Scientist: The target is a bacterial DUF4326 domain-containing protein: MGITVTNGKTSGFHGANKIYIGRNNPKYRLYGGNQLANPYKIGKDGTREECIAKYKEWLWQCIKAENQIILKTLEMIKQRAETEDIELVCWCKPLACHGDILKSCLEWMMTQ

The starting design is a 93-residue minibinder: GLSPKEALYAAIEKVLNKTTKLADAFEDSPKFKKFVKKHGPDAKEAIEDQIIDYMDGIVNFIKKNGTGVSVDAIVNSFKNHLDKLQKIVDALN

The two are predicted to dock like this:
């Protein structure tokens, strides 16, 4: 089954196969993705590419340290992706974002 | 009446509704659209992130300090700040 990264502004934020991966967003009343959201902000923490690279390193360190919140969240998504098509919903597509890193990480986990 | 938790979330919702209308007006303004055209989507995202951080800060401030405070007192405590934001948004149109 496939994992895609979608922009909720174009594809919608809510649905059975949709998992929000962004920061808490009170304007749109969107919650539940904060633990996987990119903590690095464009401008403040670098360019788009730099923030994604920082996210990749951050996620790897969480996995190496066996952060249980991160591992359990990733495992739940992996299990769903084994039986259904999953959308990881962000704000950024078609631009690159941390969702690309999560997709790659989940696909790697599914081969282990 | 409302329980303390219900009053807190009612206050949050009222402040968020006003703030959301201001954020929408800002993002729809001709000046912001010009800014985005000139500086590109990364600059747009950086500004939108600041708006969301600001709104999340309001929610967290009310959650931390608003227990036992009336809905009206909480809302009124943001009145001057929201009025200043409204003037800024009005100037962009």
């Amino acid at each position: 089954m496939g994992i895609t990264v979608t922009n909720g502004k174009t594809s919608g934020f809510h649905g059975a196969n949709k998992i929000y991966i962004g920061r808490n967003n009170p304007k749109y009343r969107l919650y539940g993705g904060n633990q996987l959201a990119n903590p690095y902000k464009i401008g403040k923490d670098g360019t788009r590419e730099e923030c994604i690279a920082k996210y990749k390193e951050w996620l790897w360190q969480c996995i190496k340290a066996e952060n249980q919140i991160i591992l359990k969240t990733l495992e739940m998504i992996k299990q769903r992706a084994e039986t259904e098509d999953i959308e990881l919903v962000c704000w950024c597509k078609p631009l690159a974002c941390h969702g690309d890193i999560l997709k790659s990480c989940l696909e790697w986990m599914m081969t282990q | 009446g409302l329980s303390p938790k219900e009053a807190l979330y009612a206050a949050i919702e009222k402040v968020l509704n006003k703030t959301t209308k201001l954020a929408d007006a800002f993002e729809d303004s001709p000046k912001f659209k010009k800014f985005v055209k000139k500086h590109g989507p990364d600059a747009k995202e950086a500004i939108e992130d600041q708006i969301i951080d600001y709104m999340d800060g309001i929610v967290n401030f009310i959650k931390k300090n608003g227990t036992g405070v009336s809905v009206d007192a909480i809302v009124n405590s943001f009145k001057n700040h929201l009025d200043k934001l409204q003037k800024i948004v009005d100037a962009l149109n």

Where do they meet?

Colleague: Binder helices 1 and 3 cover a positively charged site. The target contributes P26, K27, Y28 and R48 from helices, and R23, N24, N25, R29, Y31, K41, I42 and L95 from loops. These structures and binding effects are computed, and none is measured.

Scientist: Take these binder replacements: D to Y at position 42, E to D at 45, M to W at 55 and D to Y at 56. The first two form salt bridges with target R48; the others rest on target P26.

Colleague: Predicted affinity falls sharply, and no reliable pose emerges. Removing one of R48's acidic partners and shortening the other may contribute, as may crowding around P26.

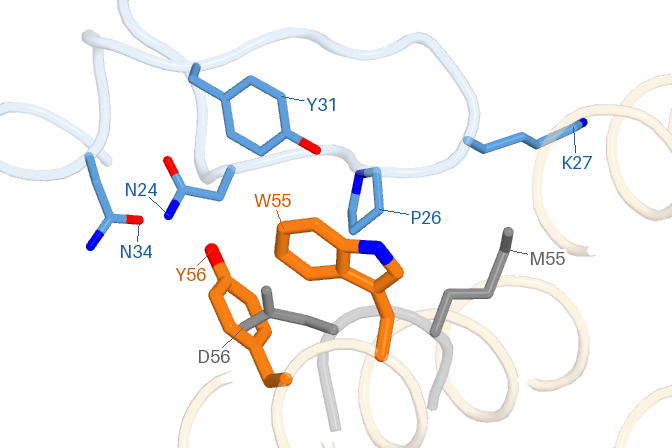
Binder replacements D to Y at 56 and M to W at 55, overlaid on the earlier pose near target P26 and K27, with old side chains gray, new ones orange and target residues blue. Here and below, any dashes link polar atoms that lie close in one sampled model; the text follows the consensus of the predictions, so the two can differ.

Scientist: What about L to F at position 16, D to K at 42, E to L at 45 and A to R at 46? Binder L16 touches target P26 and R29, the acids bridge to R48, and binder A46 grazes target I42.

Colleague: A large predicted loss, with the binder's placement uncertain. Target R48 loses both acids and faces a lysine, which probably repels it.

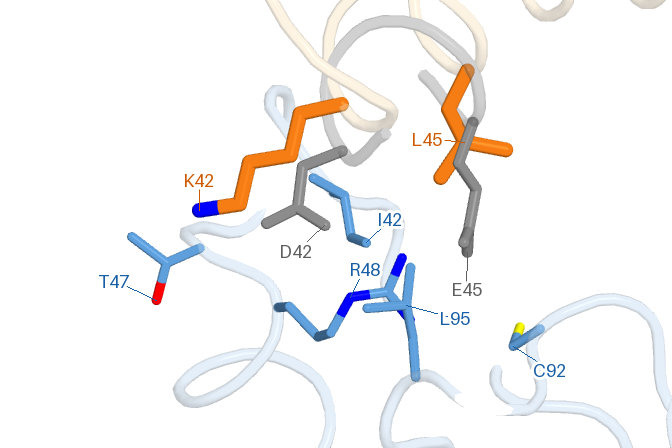
E to L at 45 and D to K at 42, overlaid near target I42 and R48.

Scientist: Consider T to S at position 20, D to R at 49, M to Q at 55 and D to P at 56. The original residues contact target K27, R23, P26 with K27, and P26, respectively.

Colleague: The calculation strongly disfavors it and settles on no pose. Arginine could repel target R23, and proline could distort helix 3.

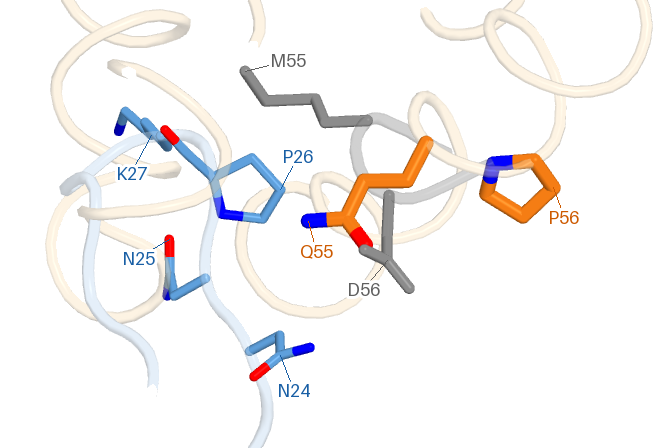
M to Q at 55 and D to P at 56, overlaid near target P26 and K27.

Scientist: And E to W at position 13, D to N at 42, E to M at 45 and I to A at 52? Those acids pair with target R29 and R48, while the isoleucine lies against target N25.

Colleague: It underperforms badly in silico, without a dependable pose. Neutral side chains cannot make salt bridges, so both arginines presumably hold the binder less well.

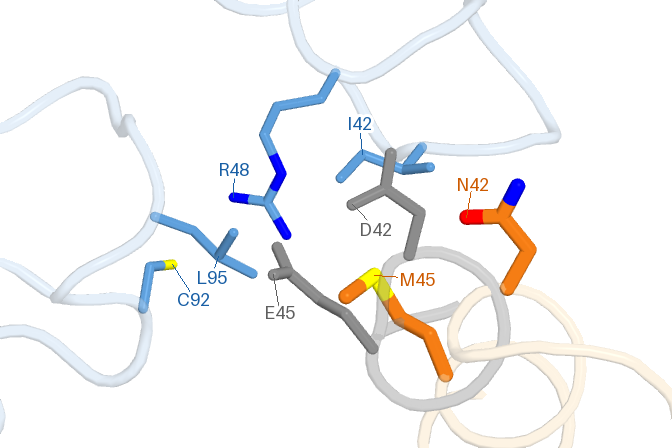
D to N at 42 and E to M at 45, overlaid near target I42 and R48.

Scientist: Suppose K to E at position 21, E to Y at 45, M to E at 55 and V to K at 71. Only binder E45 and M55 make steady contacts, with target I42 and R48, and P26 and K27, respectively.

Colleague: Predicted affinity is far lower, and the pose is unresolved. I suspect the lost R48 bridge or the missing methionine packing.

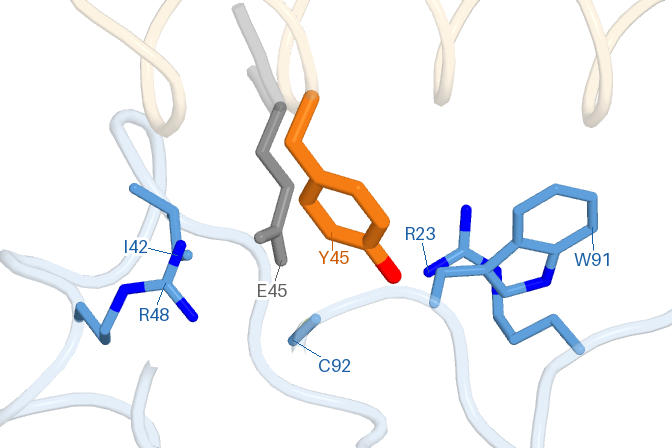
E to Y at 45, near target I42 and R48.

Scientist: How about A to L at position 11, N to D at 17, K to P at 21 and H to N at 39? Binder N17 hydrogen-bonds to target R29; the rest lack lasting contacts.

Colleague: That is a predicted gain, and all four carry forward into the running best. Binder D17 forms a salt bridge with target R29, while the other three stay off the interface. Binder D53 loses its bridge to target R23 but keeps K41. The new charge pair is a plausible cause, though no variant isolates it.

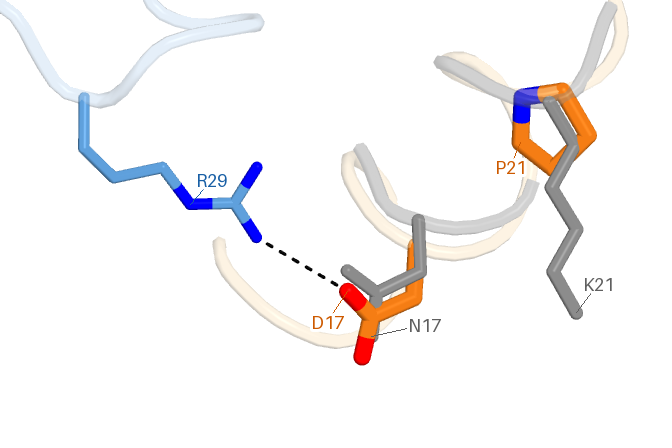
N to D at 17 and K to P at 21, with target R29.

Scientist: From there, take L to Y at position 16, T to D at 20, E to D at 45 and I to T at 52. The leucine touches target P26 and R29, the threonine K27, the glutamate I42 and R48, and the isoleucine N25 and K27.

Colleague: Predicted affinity drops steeply, leaving no trustworthy pose. More polar groups may spoil the packing, and aspartate may be too short for target R48.

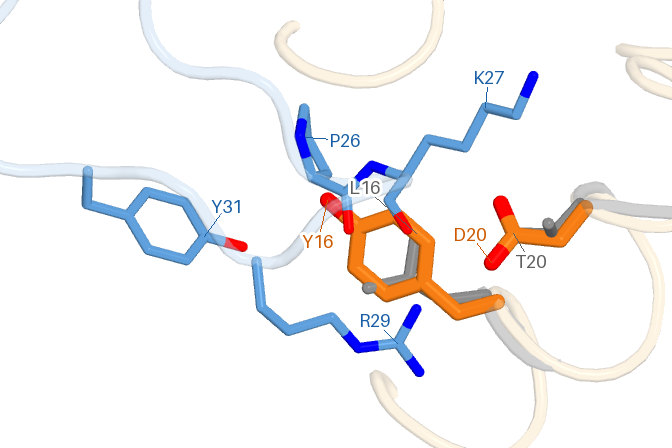
L to Y at 16 and T to D at 20, overlaid near target P26, K27 and R29.

Scientist: What of A to E at position 7, E to L at 27, A to V at 46 and D to E at 56? Position 7 has no steady partner; the others bridge to target K27, brush I42 and rest on P26, respectively.

Colleague: Predicted affinity is essentially unchanged, so the running best stays. Binder L27 scarcely reaches target K27, but V46 packs against target I42, and E56 keeps P26 while hydrogen-bonding to target N24. These additions may offset the lost bridge, or that bridge may matter little.

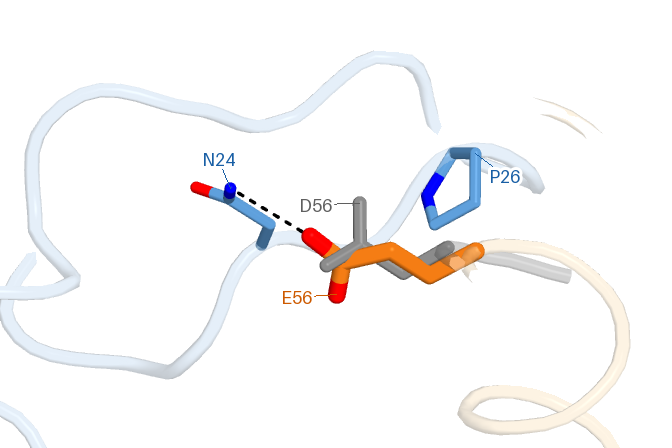
D to E at 56, with target N24 and P26.

Scientist: Now E to Q at position 13, E to I at 45, D to Q at 53 and D to S at 56. These acids bridge to target R29, R48 and K41 and touch P26, respectively.

Colleague: The variant is heavily disfavored by the calculation, its pose uncertain. Glutamine can hydrogen-bond, but that probably cannot replace charge against so basic a surface.

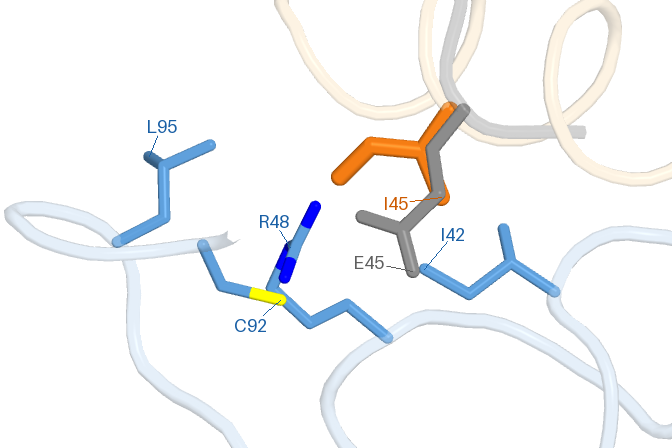
E to I at 45, overlaid near target I42 and R48.

Scientist: And D to E at position 17, E to R at 27, D to L at 53 and M to V at 55? The acids pair with target R29, K27 and K41; the methionine leans on K27.

Colleague: Predicted affinity is much lower, with no credible pose. Arginine may repel target K27, while leucine leaves target K41 without its counter-charge.

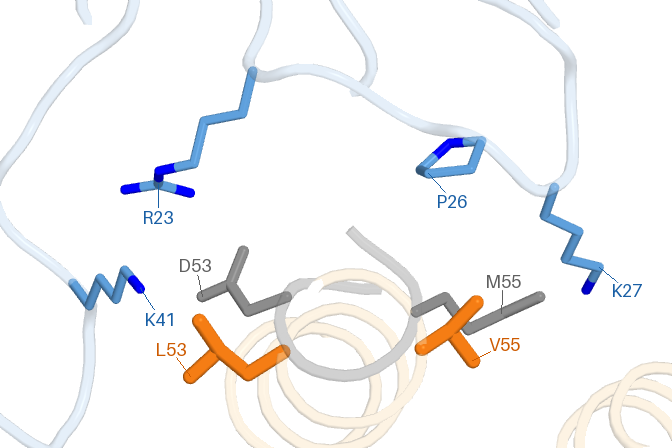
M to V at 55 and D to L at 53, overlaid near target K27 and K41.

Scientist: Take E to L at position 13, L to Y at 16, E to H at 27 and I to L at 52. The first two contact target R29, the others target K27, with the isoleucine also on N25.

Colleague: It greatly underperforms in silico and finds no clear placement. Disturbing two neighbors of target R29 at once could be responsible.

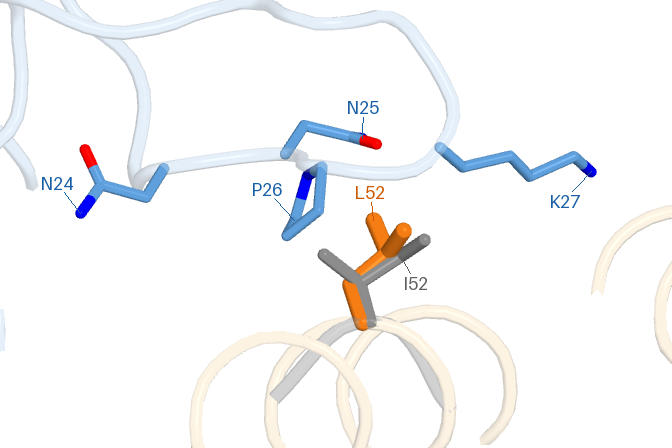
I to L at 52, overlaid near target N25 and K27.

Scientist: What happens with E to L at position 13, D to N at 24, E to I at 27 and A to I at 46? The first acid bridges to target R29, the other two to K27, and the alanine skims target I42.

Colleague: A large predicted loss. Binder L13 and I27 hardly meet their partners, N24 hydrogen-bonds to target K27, and L16 slips off target R29. Binder I46 packs against target I42 and G43, apparently too little to repay the lost bridges.

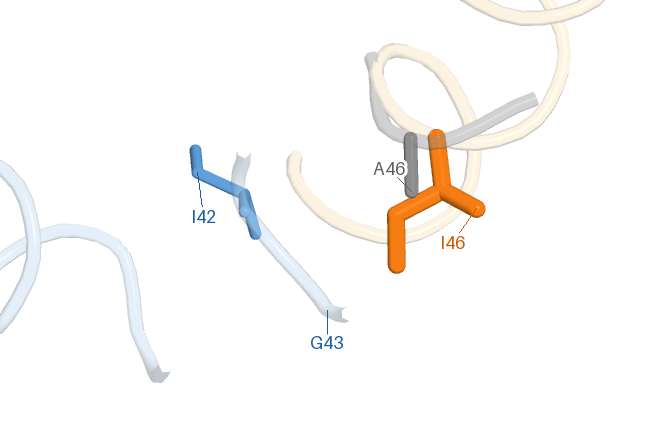
A to I at 46, with target I42 and G43.

Scientist: Consider E to D at position 13, T to V at 20, P to E at 41 and D to E at 42. Their target partners are R29, K27, L95, and I42 with R48, respectively.

Colleague: Predicted affinity falls a long way. Binder D13 and V20 keep their contacts, but E41 leaves target L95, and E42 retains only target I42. The lost proline packing and R48 bridge are likely culprits, suggesting that geometry matters alongside charge.

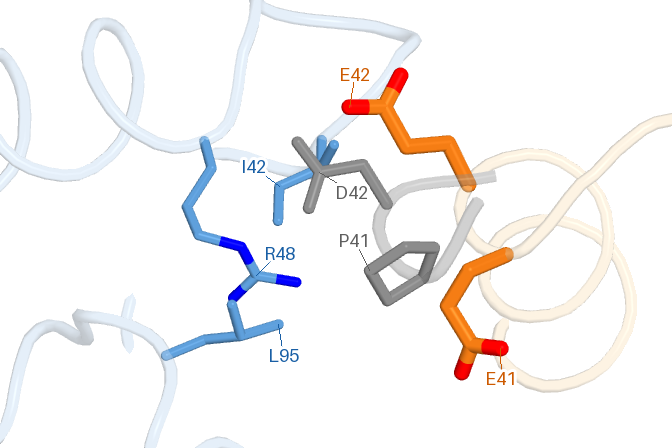
D to E at 42 and P to E at 41, with target I42, R48 and L95.

Scientist: Then P to G at position 41, D to L at 49, I to L at 52 and D to A at 56? The originals meet target L95, R23, N25 with K27, and P26, respectively.

Colleague: The calculation disfavors it strongly and yields no firm pose. Leucine cannot bridge to target R23, and glycine and alanine probably offer too little packing surface.

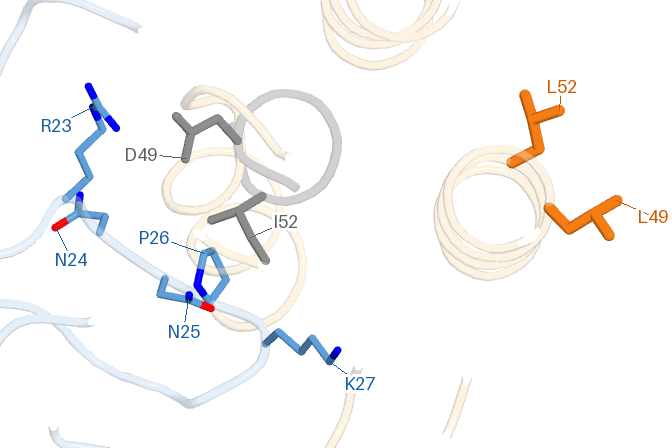
I to L at 52 and D to L at 49, overlaid near target R23 and N25.

Scientist: How about E to F at position 27, D to W at 49, I to M at 52 and M to I at 55? The aspartate bridges to target R23; the rest contact target K27.

Colleague: Another large predicted loss, with the pose in doubt. Extra hydrophobic bulk seemingly cannot substitute for the R23 bridge and the original fit around K27.

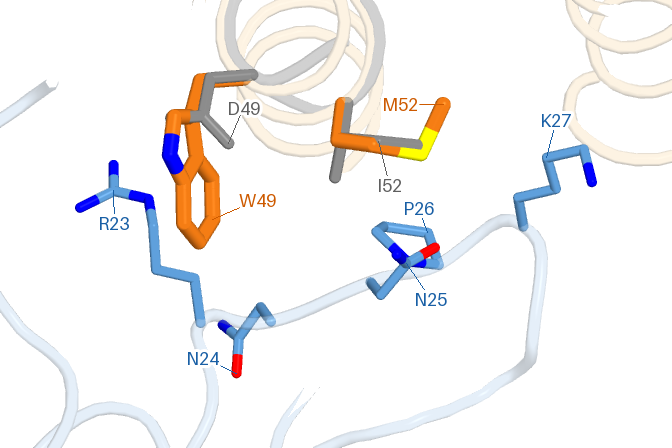
I to M at 52 and D to W at 49, near target R23, N25 and K27.

Scientist: Suppose P to K at position 21, M to E at 55, D to E at 56 and Q to L at 86. Binder M55 touches target K27 and D56 touches P26; the others have no steady partners.

Colleague: Predicted affinity is far lower. Binder E55 packs against target P26 and K27, E56 hydrogen-bonds to target N24, and both E56 and D53 bridge to target R23. Binder I52 loses target K27. These contacts don't readily explain the result, though burying a charge at 55 may be costly.

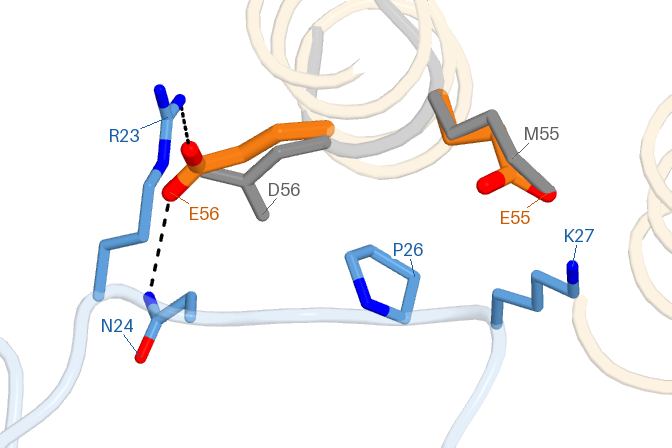
D to E at 56 and M to E at 55, with target R23, N24, P26 and K27.

Scientist: And Y to N at position 9, L to I at 22, D to F at 24 and D to N at 28? Only binder D24 has a steady contact, a salt bridge with target K27.

Colleague: This outperforms the running best in silico, and all four replacements carry forward. Binder F24 packs against target K27 and Y28, D56 gains a hydrogen bond to target N24, and the other replacements make no lasting contact. A ring may suit lysine's hydrocarbon stem and the neighboring tyrosine, though its contribution isn't isolated.

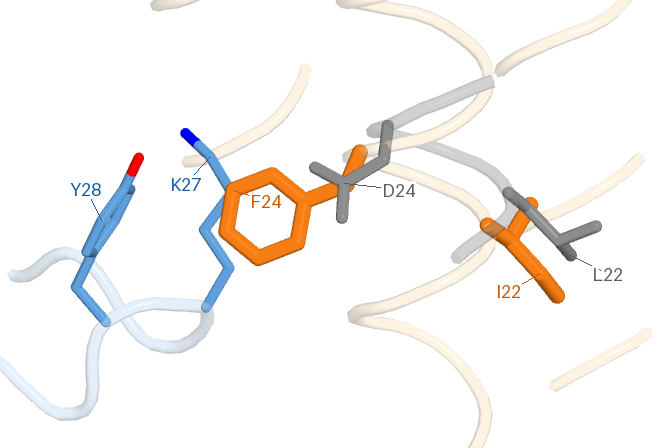
D to F at 24 and L to I at 22, with target K27 and Y28.

Scientist: Take E to P at position 13, A to M at 23, F to E at 24 and D to N at 53. The acids bridge to target R29 and K41, the alanine grazes K27, and the ring covers K27 and Y28.

Colleague: Predicted affinity falls sharply, and no convincing pose remains. The bridges and aromatic packing are presumably missed, and proline may disrupt helix 1.

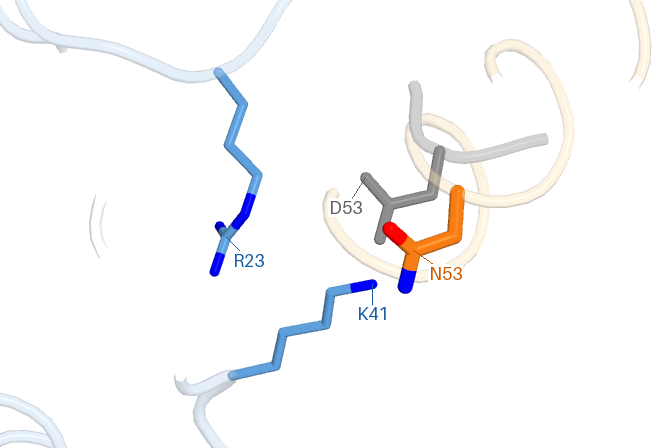
D to N at 53, overlaid near target R23 and K41.

Scientist: Which design is best overall?

Colleague: The one combining the sets that introduce binder D17 and F24, with far higher predicted affinity than the start and a confidently modelled interface: GLSPKEALNALIEKVLDKTTPIAFAFENSPKFKKFVKKNGPDAKEAIEDQIIDYMDGIVNFIKKNGTGVSVDAIVNSFKNHLDKLQKIVDALN

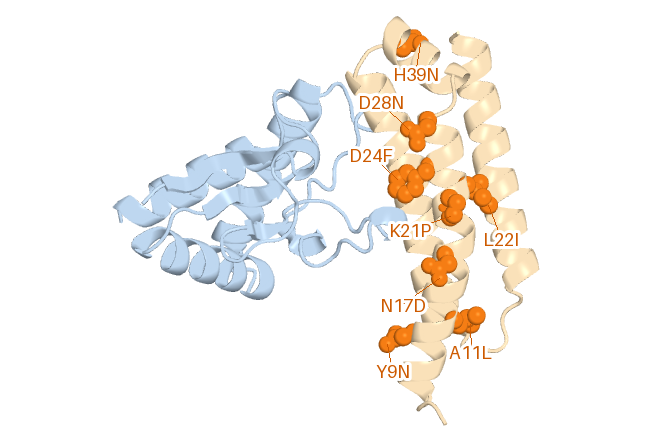
The final complex, with the target pale blue, the binder pale orange and side chains differing from the start as orange spheres.

Scientist: So what does this target want?

Colleague: The predictions favor well-placed acids: binder E13 and D17 for target R29, D42 and E45 for R48, D49 for R23, and D53 for K41. They also favor close packing, with binder L16, M55 and V59 on target P26, I52 on N25, P41 on L95, T20 on K27, and aromatic F24 across K27 and Y28. Binder positions 27, 46 and 56 appear to allow some latitude.

The calculation disfavors variants that strip several acids, put positive charges opposite the basic residues, or introduce proline at helical contacts. Even conservative replacements at binder positions 13, 42, 45 and 52 appear only in predicted losses. Since replacements always come in groups, these preferences remain inferences.